# Editing a nanobody against an ArsR-type helix-turn-helix protein

The nanobody covered a patch where a helix meets neighbouring strands on its target, an HTH arsR-type domain-containing protein from Bacillaceae. This surface offered acidic side chains on the helix, and hydrophobic side chains, arginines and exposed backbone on the strands.

Target sequence: MVNLYKLLADPTRKKILSLTAKREYTQKELVSSFDMSQPGIKKHIDMLIDEKLLLIRREGKYNYYRLNQSLFEKEAIQAKKEINHILKSKLDRLNDFLEEE

Starting nanobody: QVQLQESGGGLVQPGGSLRLSCAASGSISDLYTVGWYRQAPGKQREPVAISRVSGRITYAEPVKGRFTISRDNAQNKVYLQMNSLKPEDTAVYYCWLYDNWTGKESWGQGTQVTVSS

A model of the two together, with the target as the first chain:
Amino acid sequence: MVNLYKLLADPTRKKILSLTAKREYTQKELVSSFDMSQPGIKKHIDMLIDEKLLLIRREGKYNYYRLNQSLFEKEAIQAKKEINHILKSKLDRLNDFLEEE
Amino acid sequence: QVQLQESGGGLVQPGGSLRLSCAASGSISDLYTVGWYRQAPGKQREPVAISRVSGRITYAEPVKGRFTISRDNAQNKVYLQMNSLKPEDTAVYYCWLYDNWTGKESWGQGTQVTVSS
Repeated sequence: MVNLYKLLADPTRKKILSLTAKREYTQKELVSSFDMSQPGIKKHIDMLIDEKLLLIRREGKYNYYRLNQSLFEKEAIQAKKEINHILKSKLDRLNDFLEEE
Repeated sequence: QVQLQESGGGLVQPGGSLRLSCAASGSISDLYTVGWYRQAPGKQREPVAISRVSGRITYAEPVKGRFTISRDNAQNKVYLQMNSLKPEDTAVYYCWLYDNWTGKESWGQGTQVTVSS
């Protein structure tokens, strides 16, 4: 299972996902969007591809990247469920405390 | 959709070796993630070795140092070299391919590996 929280904790990876959600980007376009070396951006791109959050295709000598929207939405729904479960459990414990009188 | 066919399974004594081969019906480029999964009786299918687009390879802990995944994109083949085999390695081994553009998976039919004295 993809750990969306860990991947989104990094501002660079967050920006890559945000950009590629809007359209396909080449590696050159992604690198030019950051104050970071090309190997540094490549490392983040590779992490996102390895976790299946970023899709890649090749046309000629260029690689193109886009968000894996269906997987991202699936993982976001799962994260929402986990957060809601935590909040419900916390609310239940508060209710129990208030009723102990 | 790429079709996958495994071969090289069989019966082997503990400590023995096998080399699994997976033939793909279409071109597999360096943009595909490839791997091997296995399923022992009564257990869920689990990853064994995954070779990613980045060049990063991940092995399941029980097989580290004993198994080696490799790929030959020119021949459209993926291999799993299995050394120092143990009875707990007994399973059906599946070739797996992930298309990093479509997000779709392809699975082989599986090949049985049995490690028994």

Numbering is sequential along each chain and follows no antibody scheme. At the start, the binder's CDR2 faced target D46, I49 and D50 on the helix, while CDR1 and CDR3 met the strand around target I56. Every structure here was computed, and every outcome is a prediction from a modelled interface, not a measurement.

## Trial 1: S54→N

Binder S54, in CDR2, lay against target D46 and hydrogen-bonded to D50. With S54→N, the target was predicted to be held about equally tightly, so the starting design remained the running best. Asparagine only grazed target K42 and D46, suggesting that the serine's hydrogen bond contributed little.

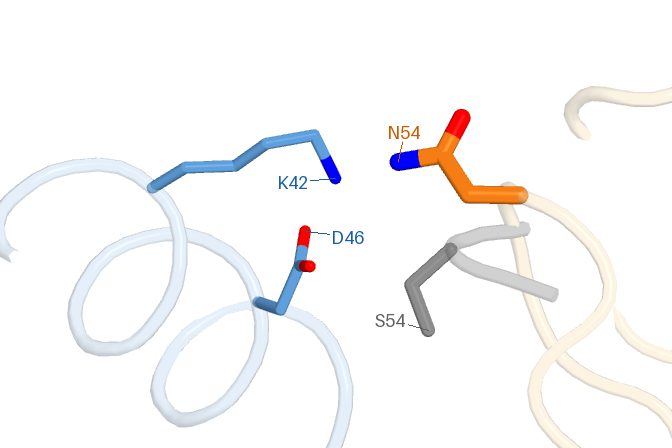
S54→N near target K42 and D46, with the old binder laid onto the new pose (old side chain gray, new one orange, target residues blue). The close-ups each come from a single predicted structure, whose polar contacts are dashed; the text counts only contacts that most of the models share.

## Trial 2: Y98→L

Binder Y98, in CDR3, rested against target K52. For the Y98→L variant, predicted affinity declined, and the edit was dropped. No reliable pose emerged, although one possibility is that leucine was too short or too nonpolar for this position.

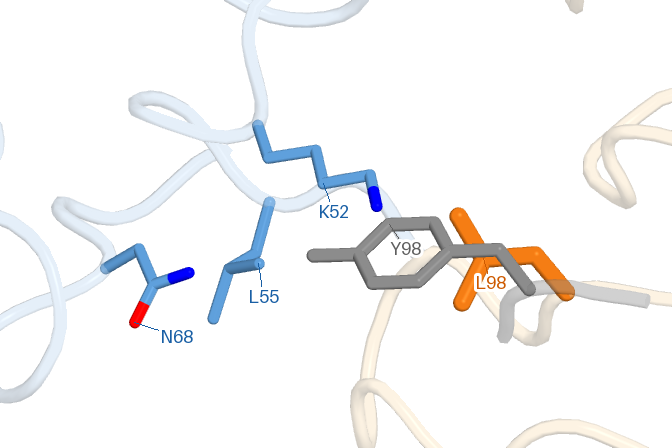
Y98→L with target K52, L55 and N68.

## Trial 3: L31→D, S54→H and W101→Y

Binder L31, in CDR1, covered target I56, R57 and R58, and S54 met target D46 and D50. In CDR3, W101 spread across target E24, L55, I56, R57 and R66. With all three edits, the modelled association was on par with the running best, which stayed in place.

D31 formed a salt bridge with target R58, H54 made only glancing contacts, and Y101 touched target R57 and made a backbone hydrogen bond to R66. New polar contacts may have offset lost packing.

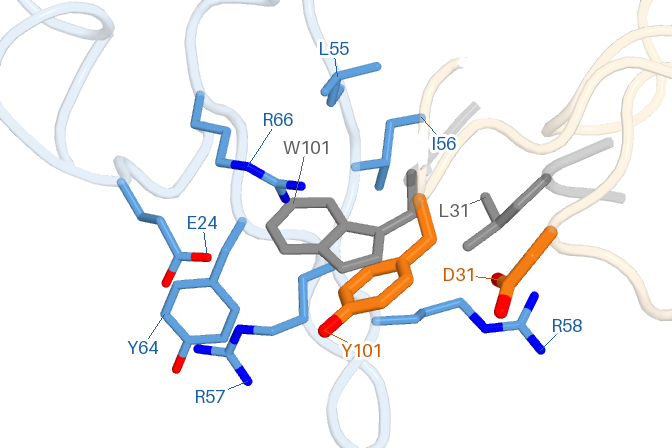
W101→Y and L31→D with target E24, L55, I56, R57, R58 and R66.

## Trial 4: N100→D

Binder N100, in CDR3, made a backbone-to-backbone hydrogen bond with target I56. Once the binder acquired N100→D, the complex was predicted to be far less stable, and the edit was rejected. The variant could not be placed with confidence. Aspartate is nearly the same size as asparagine, so its charge was the likelier problem.

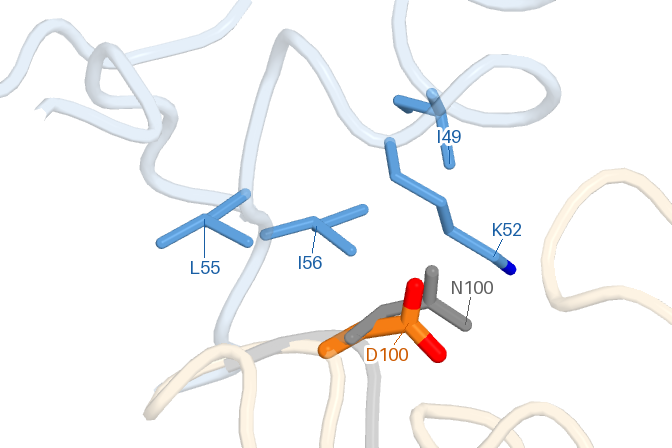
N100→D with target I49, K52, L55 and I56.

## Trial 5: S54→N, R56→M and Y98→W

Binder S54 hydrogen-bonded to target D50, its CDR2 neighbour R56 formed a salt bridge with that same aspartate, and Y98 touched target K52. With these edits, the target was expected to be held far more weakly, and none was kept. The pose was uncertain. Since S54→N alone had been neutral, the other edits or the combination probably caused the loss.

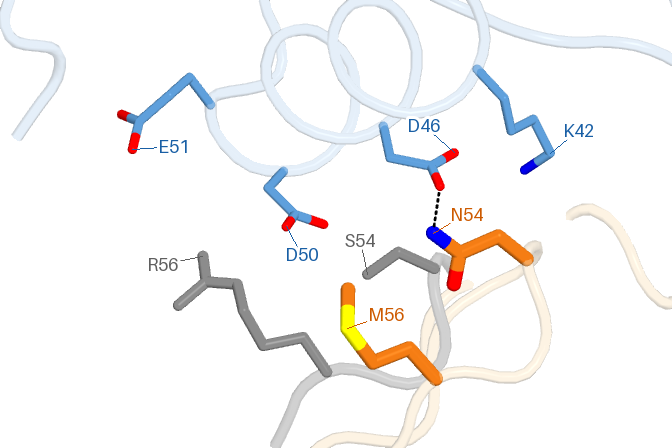
S54→N and R56→M with target K42, D46, D50 and E51.

## Trial 6: R52→V, S54→G and Y98→N

Binder R52 and S54, both in CDR2, contacted target D50, while Y98 met target K52. For this variant, computed affinity fell sharply, and the running best stood. No dependable pose was found. Shortening all three side chains may have removed too much contact surface.

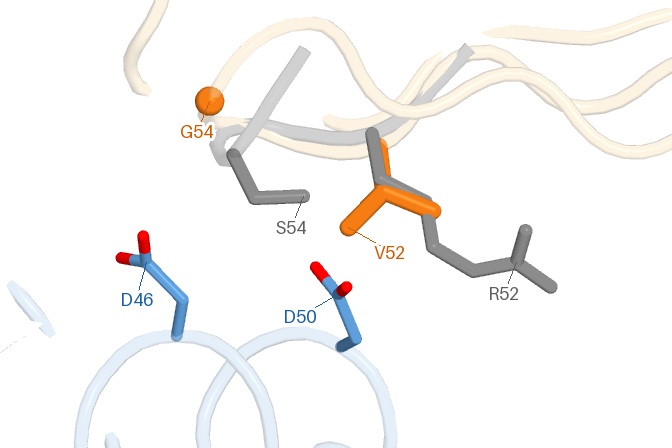
R52→V and S54→G near target D46 and D50, with the variant laid onto the earlier pose.

## Trial 7: Y98→R

The ring of binder Y98 leaned on target K52. For the binder carrying Y98→R, the predicted association was strongly favored over the running best, and the edit was carried forward.

R98 still lay against target K52, despite their like charges. Elsewhere, binder V53 gained contact with target D46, and binder D30 gained a salt bridge with target K42 while approaching the negative D46. The local contacts did not explain the gain, which may have come from these wider adjustments.

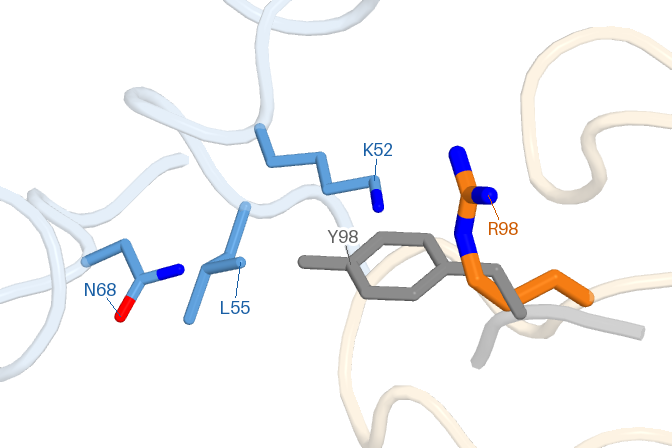
Y98→R with target K52, L55 and N68.

## Trial 8: D30→S

Binder D30, in CDR1, now paired with target K42 and sat near target D46. After D30→S, the modelled complex was less stable, so aspartate stayed. Serine merely brushed target I56. The lost salt bridge apparently outweighed any relief from charge repulsion.

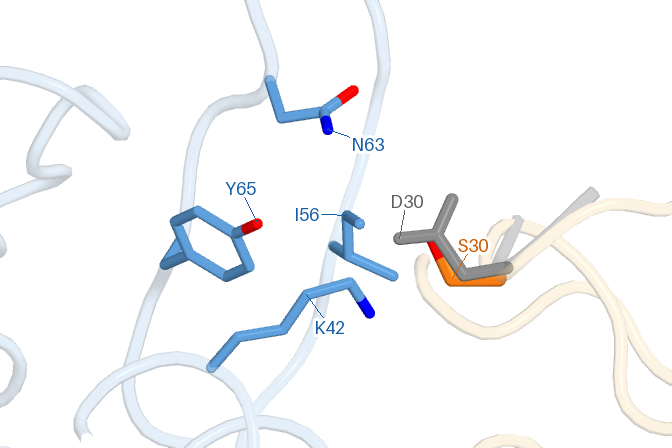
D30→S with target K42, I56, N63 and Y65.

## Trial 9: L31→R, S54→G and R98→N

Binder L31 lay along target I56 to R58, S54 engaged target D46 and D50, and R98 touched target K52. With these edits, the predicted hold on the target was much weaker, and they were discarded. There was no trustworthy pose to inspect. Losing R98 and placing a positive charge near target R57 and R58 were both plausible costs.

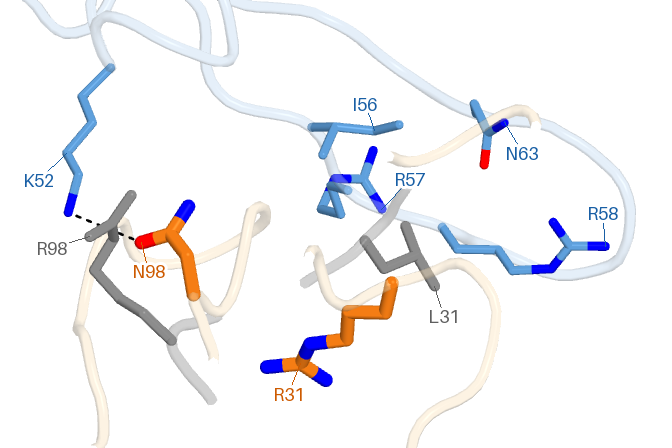
L31→R and R98→N with target K52, I56, R57 and R58.

## Trial 10: R52→P, V53→L and R56→N

In CDR2, binder R52 touched target D50, V53 sat against target D46 and I49, and R56 formed salt bridges with target D50 and E51. For this variant, predicted affinity dropped steeply, and the edits were not kept.

P52 still touched target D50, and L53 kept the valine's contacts while also resting on D50, but N56 had no lasting partner. Removing both arginines from an acidic patch may have hurt, as may proline's constraint on the loop.

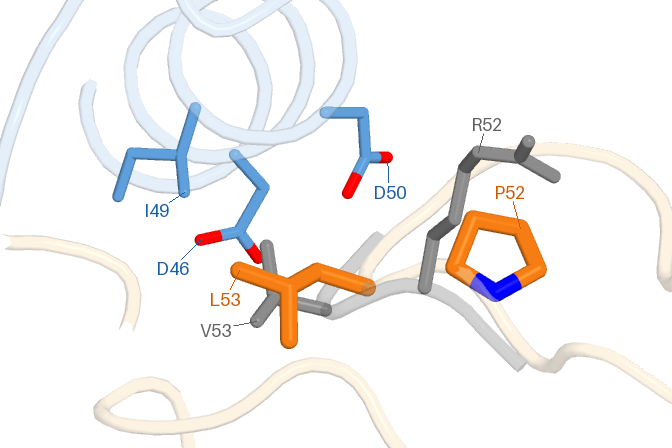
V53→L and R52→P with target D46, I49 and D50.

## Trial 11: R56→S, D99→N and G103→L

Binder R56 paired with target D50 and E51, whereas D99 and G103, in CDR3, had no persistent target contact. For the binder carrying these edits, the computed association was favored over the running best, and all three were carried forward.

The pose shifted. L103 settled against target K52 and L55, S56 skimmed target D46, and N99 still had no steady partner. Binder R52 gained a salt bridge with target D50 and contact with D46, and binder S54 reached target K42. Binder D30 moved away from target K42 and D46, and binder V53 also left D46. New leucine packing and R52 taking over the salt bridge plausibly helped, but this trial did not separate the edits.

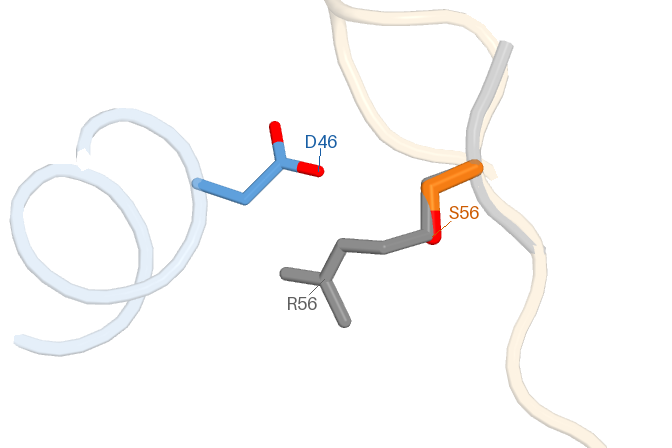
R56→S near target D46, with the old binder laid onto the new pose.

## Trial 12: L31→M, R52→P and S54→N

Binder L31 covered target I56 to R58, R52 paired with target D50, and S54 now hydrogen-bonded to target D46. Once the binder acquired these edits, the complex was expected to be much less stable, and they were set aside. The pose was unresolved. R52→P was a reasonable suspect because it removed the charge facing target D50, but it was not tested alone.

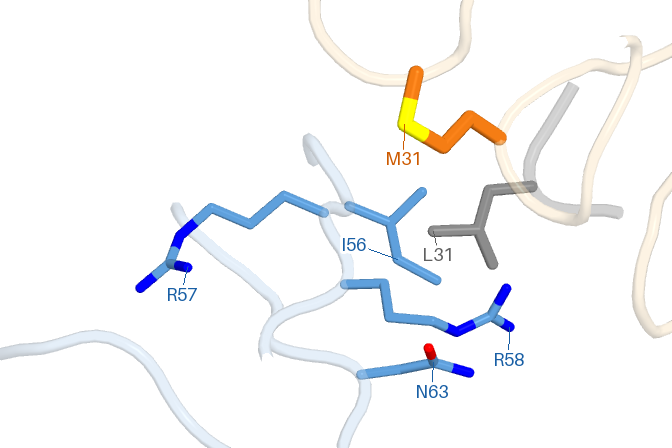
L31→M near target I56, R57 and R58, with the variant laid onto the earlier pose.

## Trial 13: L31→V

Binder L31 rested on target I56, R57 and R58. With L31→V, the target was predicted to be held more weakly, so leucine stayed.

Valine touched the same residues. Binder V53 gained contact with target I49 and binder S54 a backbone hydrogen bond to target D46, but binder E105 lost its salt bridge with target K52. The shorter side chain may have seated the nanobody less favorably.

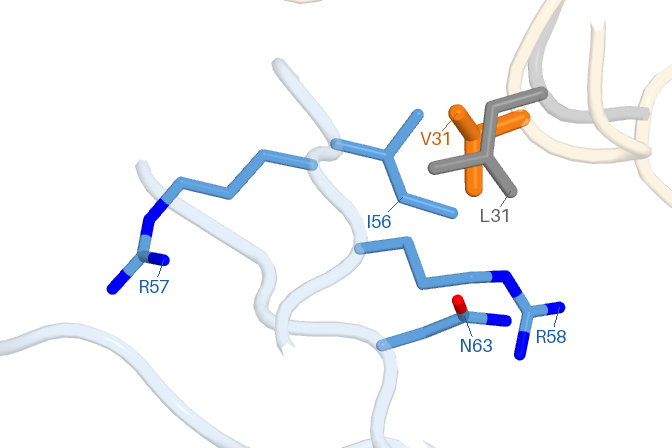
L31→V with target I56, R57, R58 and N63.

## Trial 14: R52→W, S54→I and R98→K

Binder R52 engaged target D46 and D50, and S54 met target K42 and D46. Binder R98 touched target K52 and by now also hydrogen-bonded to the backbone of target I49. For this variant, modelled affinity declined greatly, and the running best was retained. No convincing pose emerged. Bulky hydrophobic residues may have suited the charged helix poorly, and lysine may not have matched arginine's hydrogen bonding.

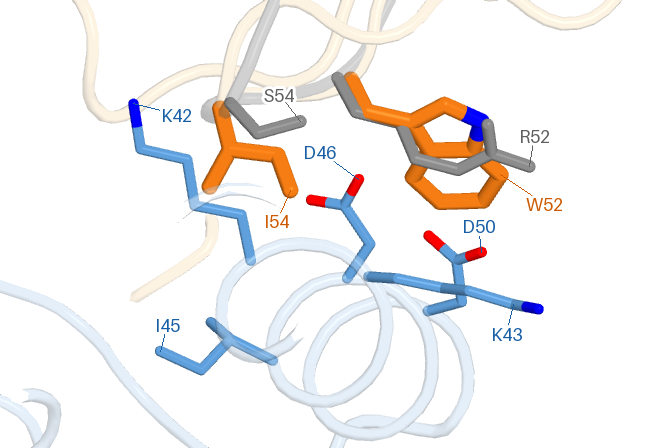
S54→I and R52→W near target K42, D46 and D50, with the variant laid onto the earlier pose.

## Trial 15: N100→F

Binder N100 nestled against target I49 and kept its backbone hydrogen bond with target I56. For the binder carrying N100→F, the predicted association was strongly disfavored, and the edit was rejected. No pose could be trusted, but the ring may have crowded the backbone pairing. Together with N100→D, this suggested a need for a small, uncharged side chain.

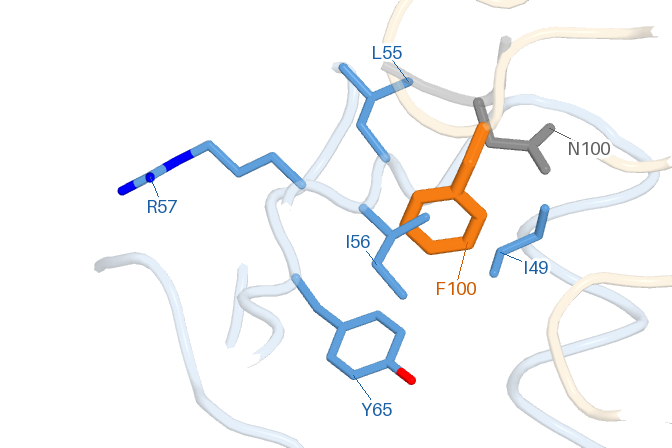
N100→F near target I49, L55 and I56, with the variant laid onto the earlier pose.

## Trial 16: L103→G

Binder L103 lay against target K52 and L55. After L103→G restored the original glycine, the computed complex was far less stable, so leucine stayed. The variant had no well-defined pose. This reversal isolated one edit from trial 11 and indicated that the leucine mattered in that design, probably through hydrophobic packing.

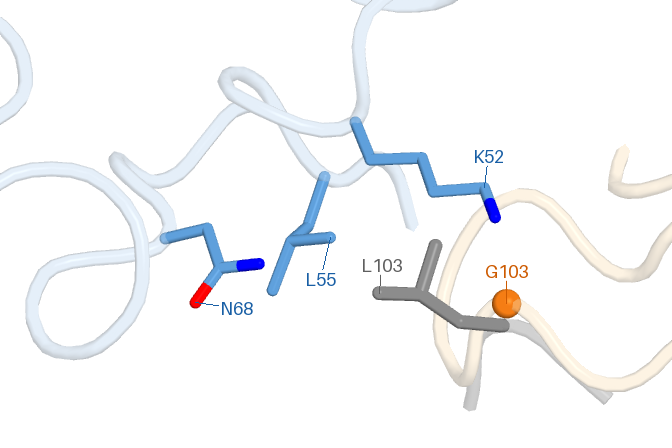
L103→G near target K52, L55 and N68, with the variant laid onto the earlier pose.

## Trial 17: R98→L

Binder R98 touched target K52 and hydrogen-bonded to the backbone of target I49. With R98→L, the target was expected to be held far more weakly, and arginine was kept.

Leucine still touched target K52 but could not make the hydrogen bond. Binder R52 lost its contacts with target D46 and D50, and binder S54 slid from target K42 toward D46, although binder V53 gained contacts with target I49 and D50. Arginine's reach and polar tip probably helped align the wider interface, consistent with leucine's result in trial 2.

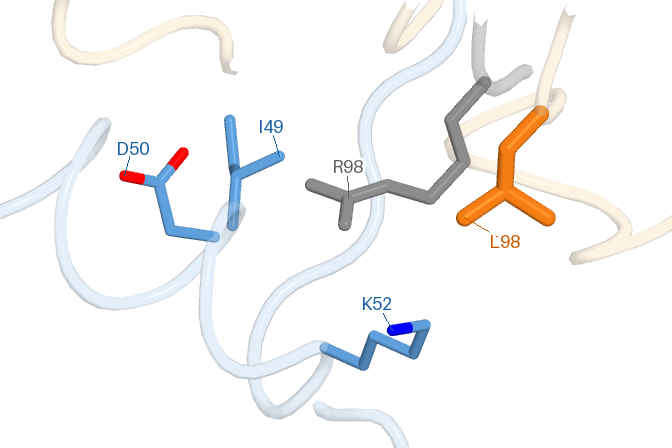
R98→L with target I49, D50 and K52.

## The final design

The best design overall came from trial 11 and carried R56→S, Y98→R, D99→N and G103→L. It was predicted to bind far better than the start, with a confidently modelled interface.

Final nanobody: QVQLQESGGGLVQPGGSLRLSCAASGSISDLYTVGWYRQAPGKQREPVAISRVSGSITYAEPVKGRFTISRDNAQNKVYLQMNSLKPEDTAVYYCWLRNNWTLKESWGQGTQVTVSS

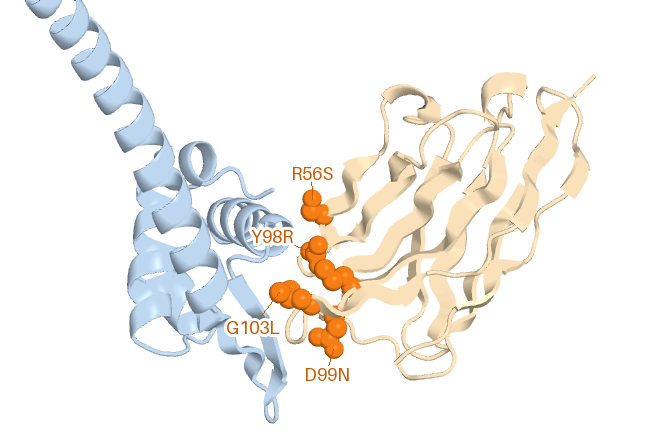
The final complex, with the target pale blue, the binder pale orange and the side chains that differ from the start as orange spheres.

## What this target wants from a binder

In CDR3, the predictions favored arginine at binder position 98, reaching the backbone of target I49 despite the nearby positive K52. They also favored a small, neutral asparagine at 100, where the backbone paired with target I56, and a hydrophobic leucine at 103 against target K52 and L55. Binder W101 covered the strands, and tyrosine was tolerated there in one combination.

In CDR1, the predictions favored aspartate at 30, which paired with target K42 or R58 depending on the pose, and leucine over valine at 31. In CDR2, the favored design presented R52 to target D50 and a small, polar S54 to target D46. That evidence was softer, because R52 was never edited alone and position 54 tolerated asparagine in the starting design.

The predictions argued against leucine at binder position 98, aspartate or phenylalanine at 100, glycine at 103 and serine at 30. They also disfavored every combination that removed binder R52 from the target's acidic helix surface.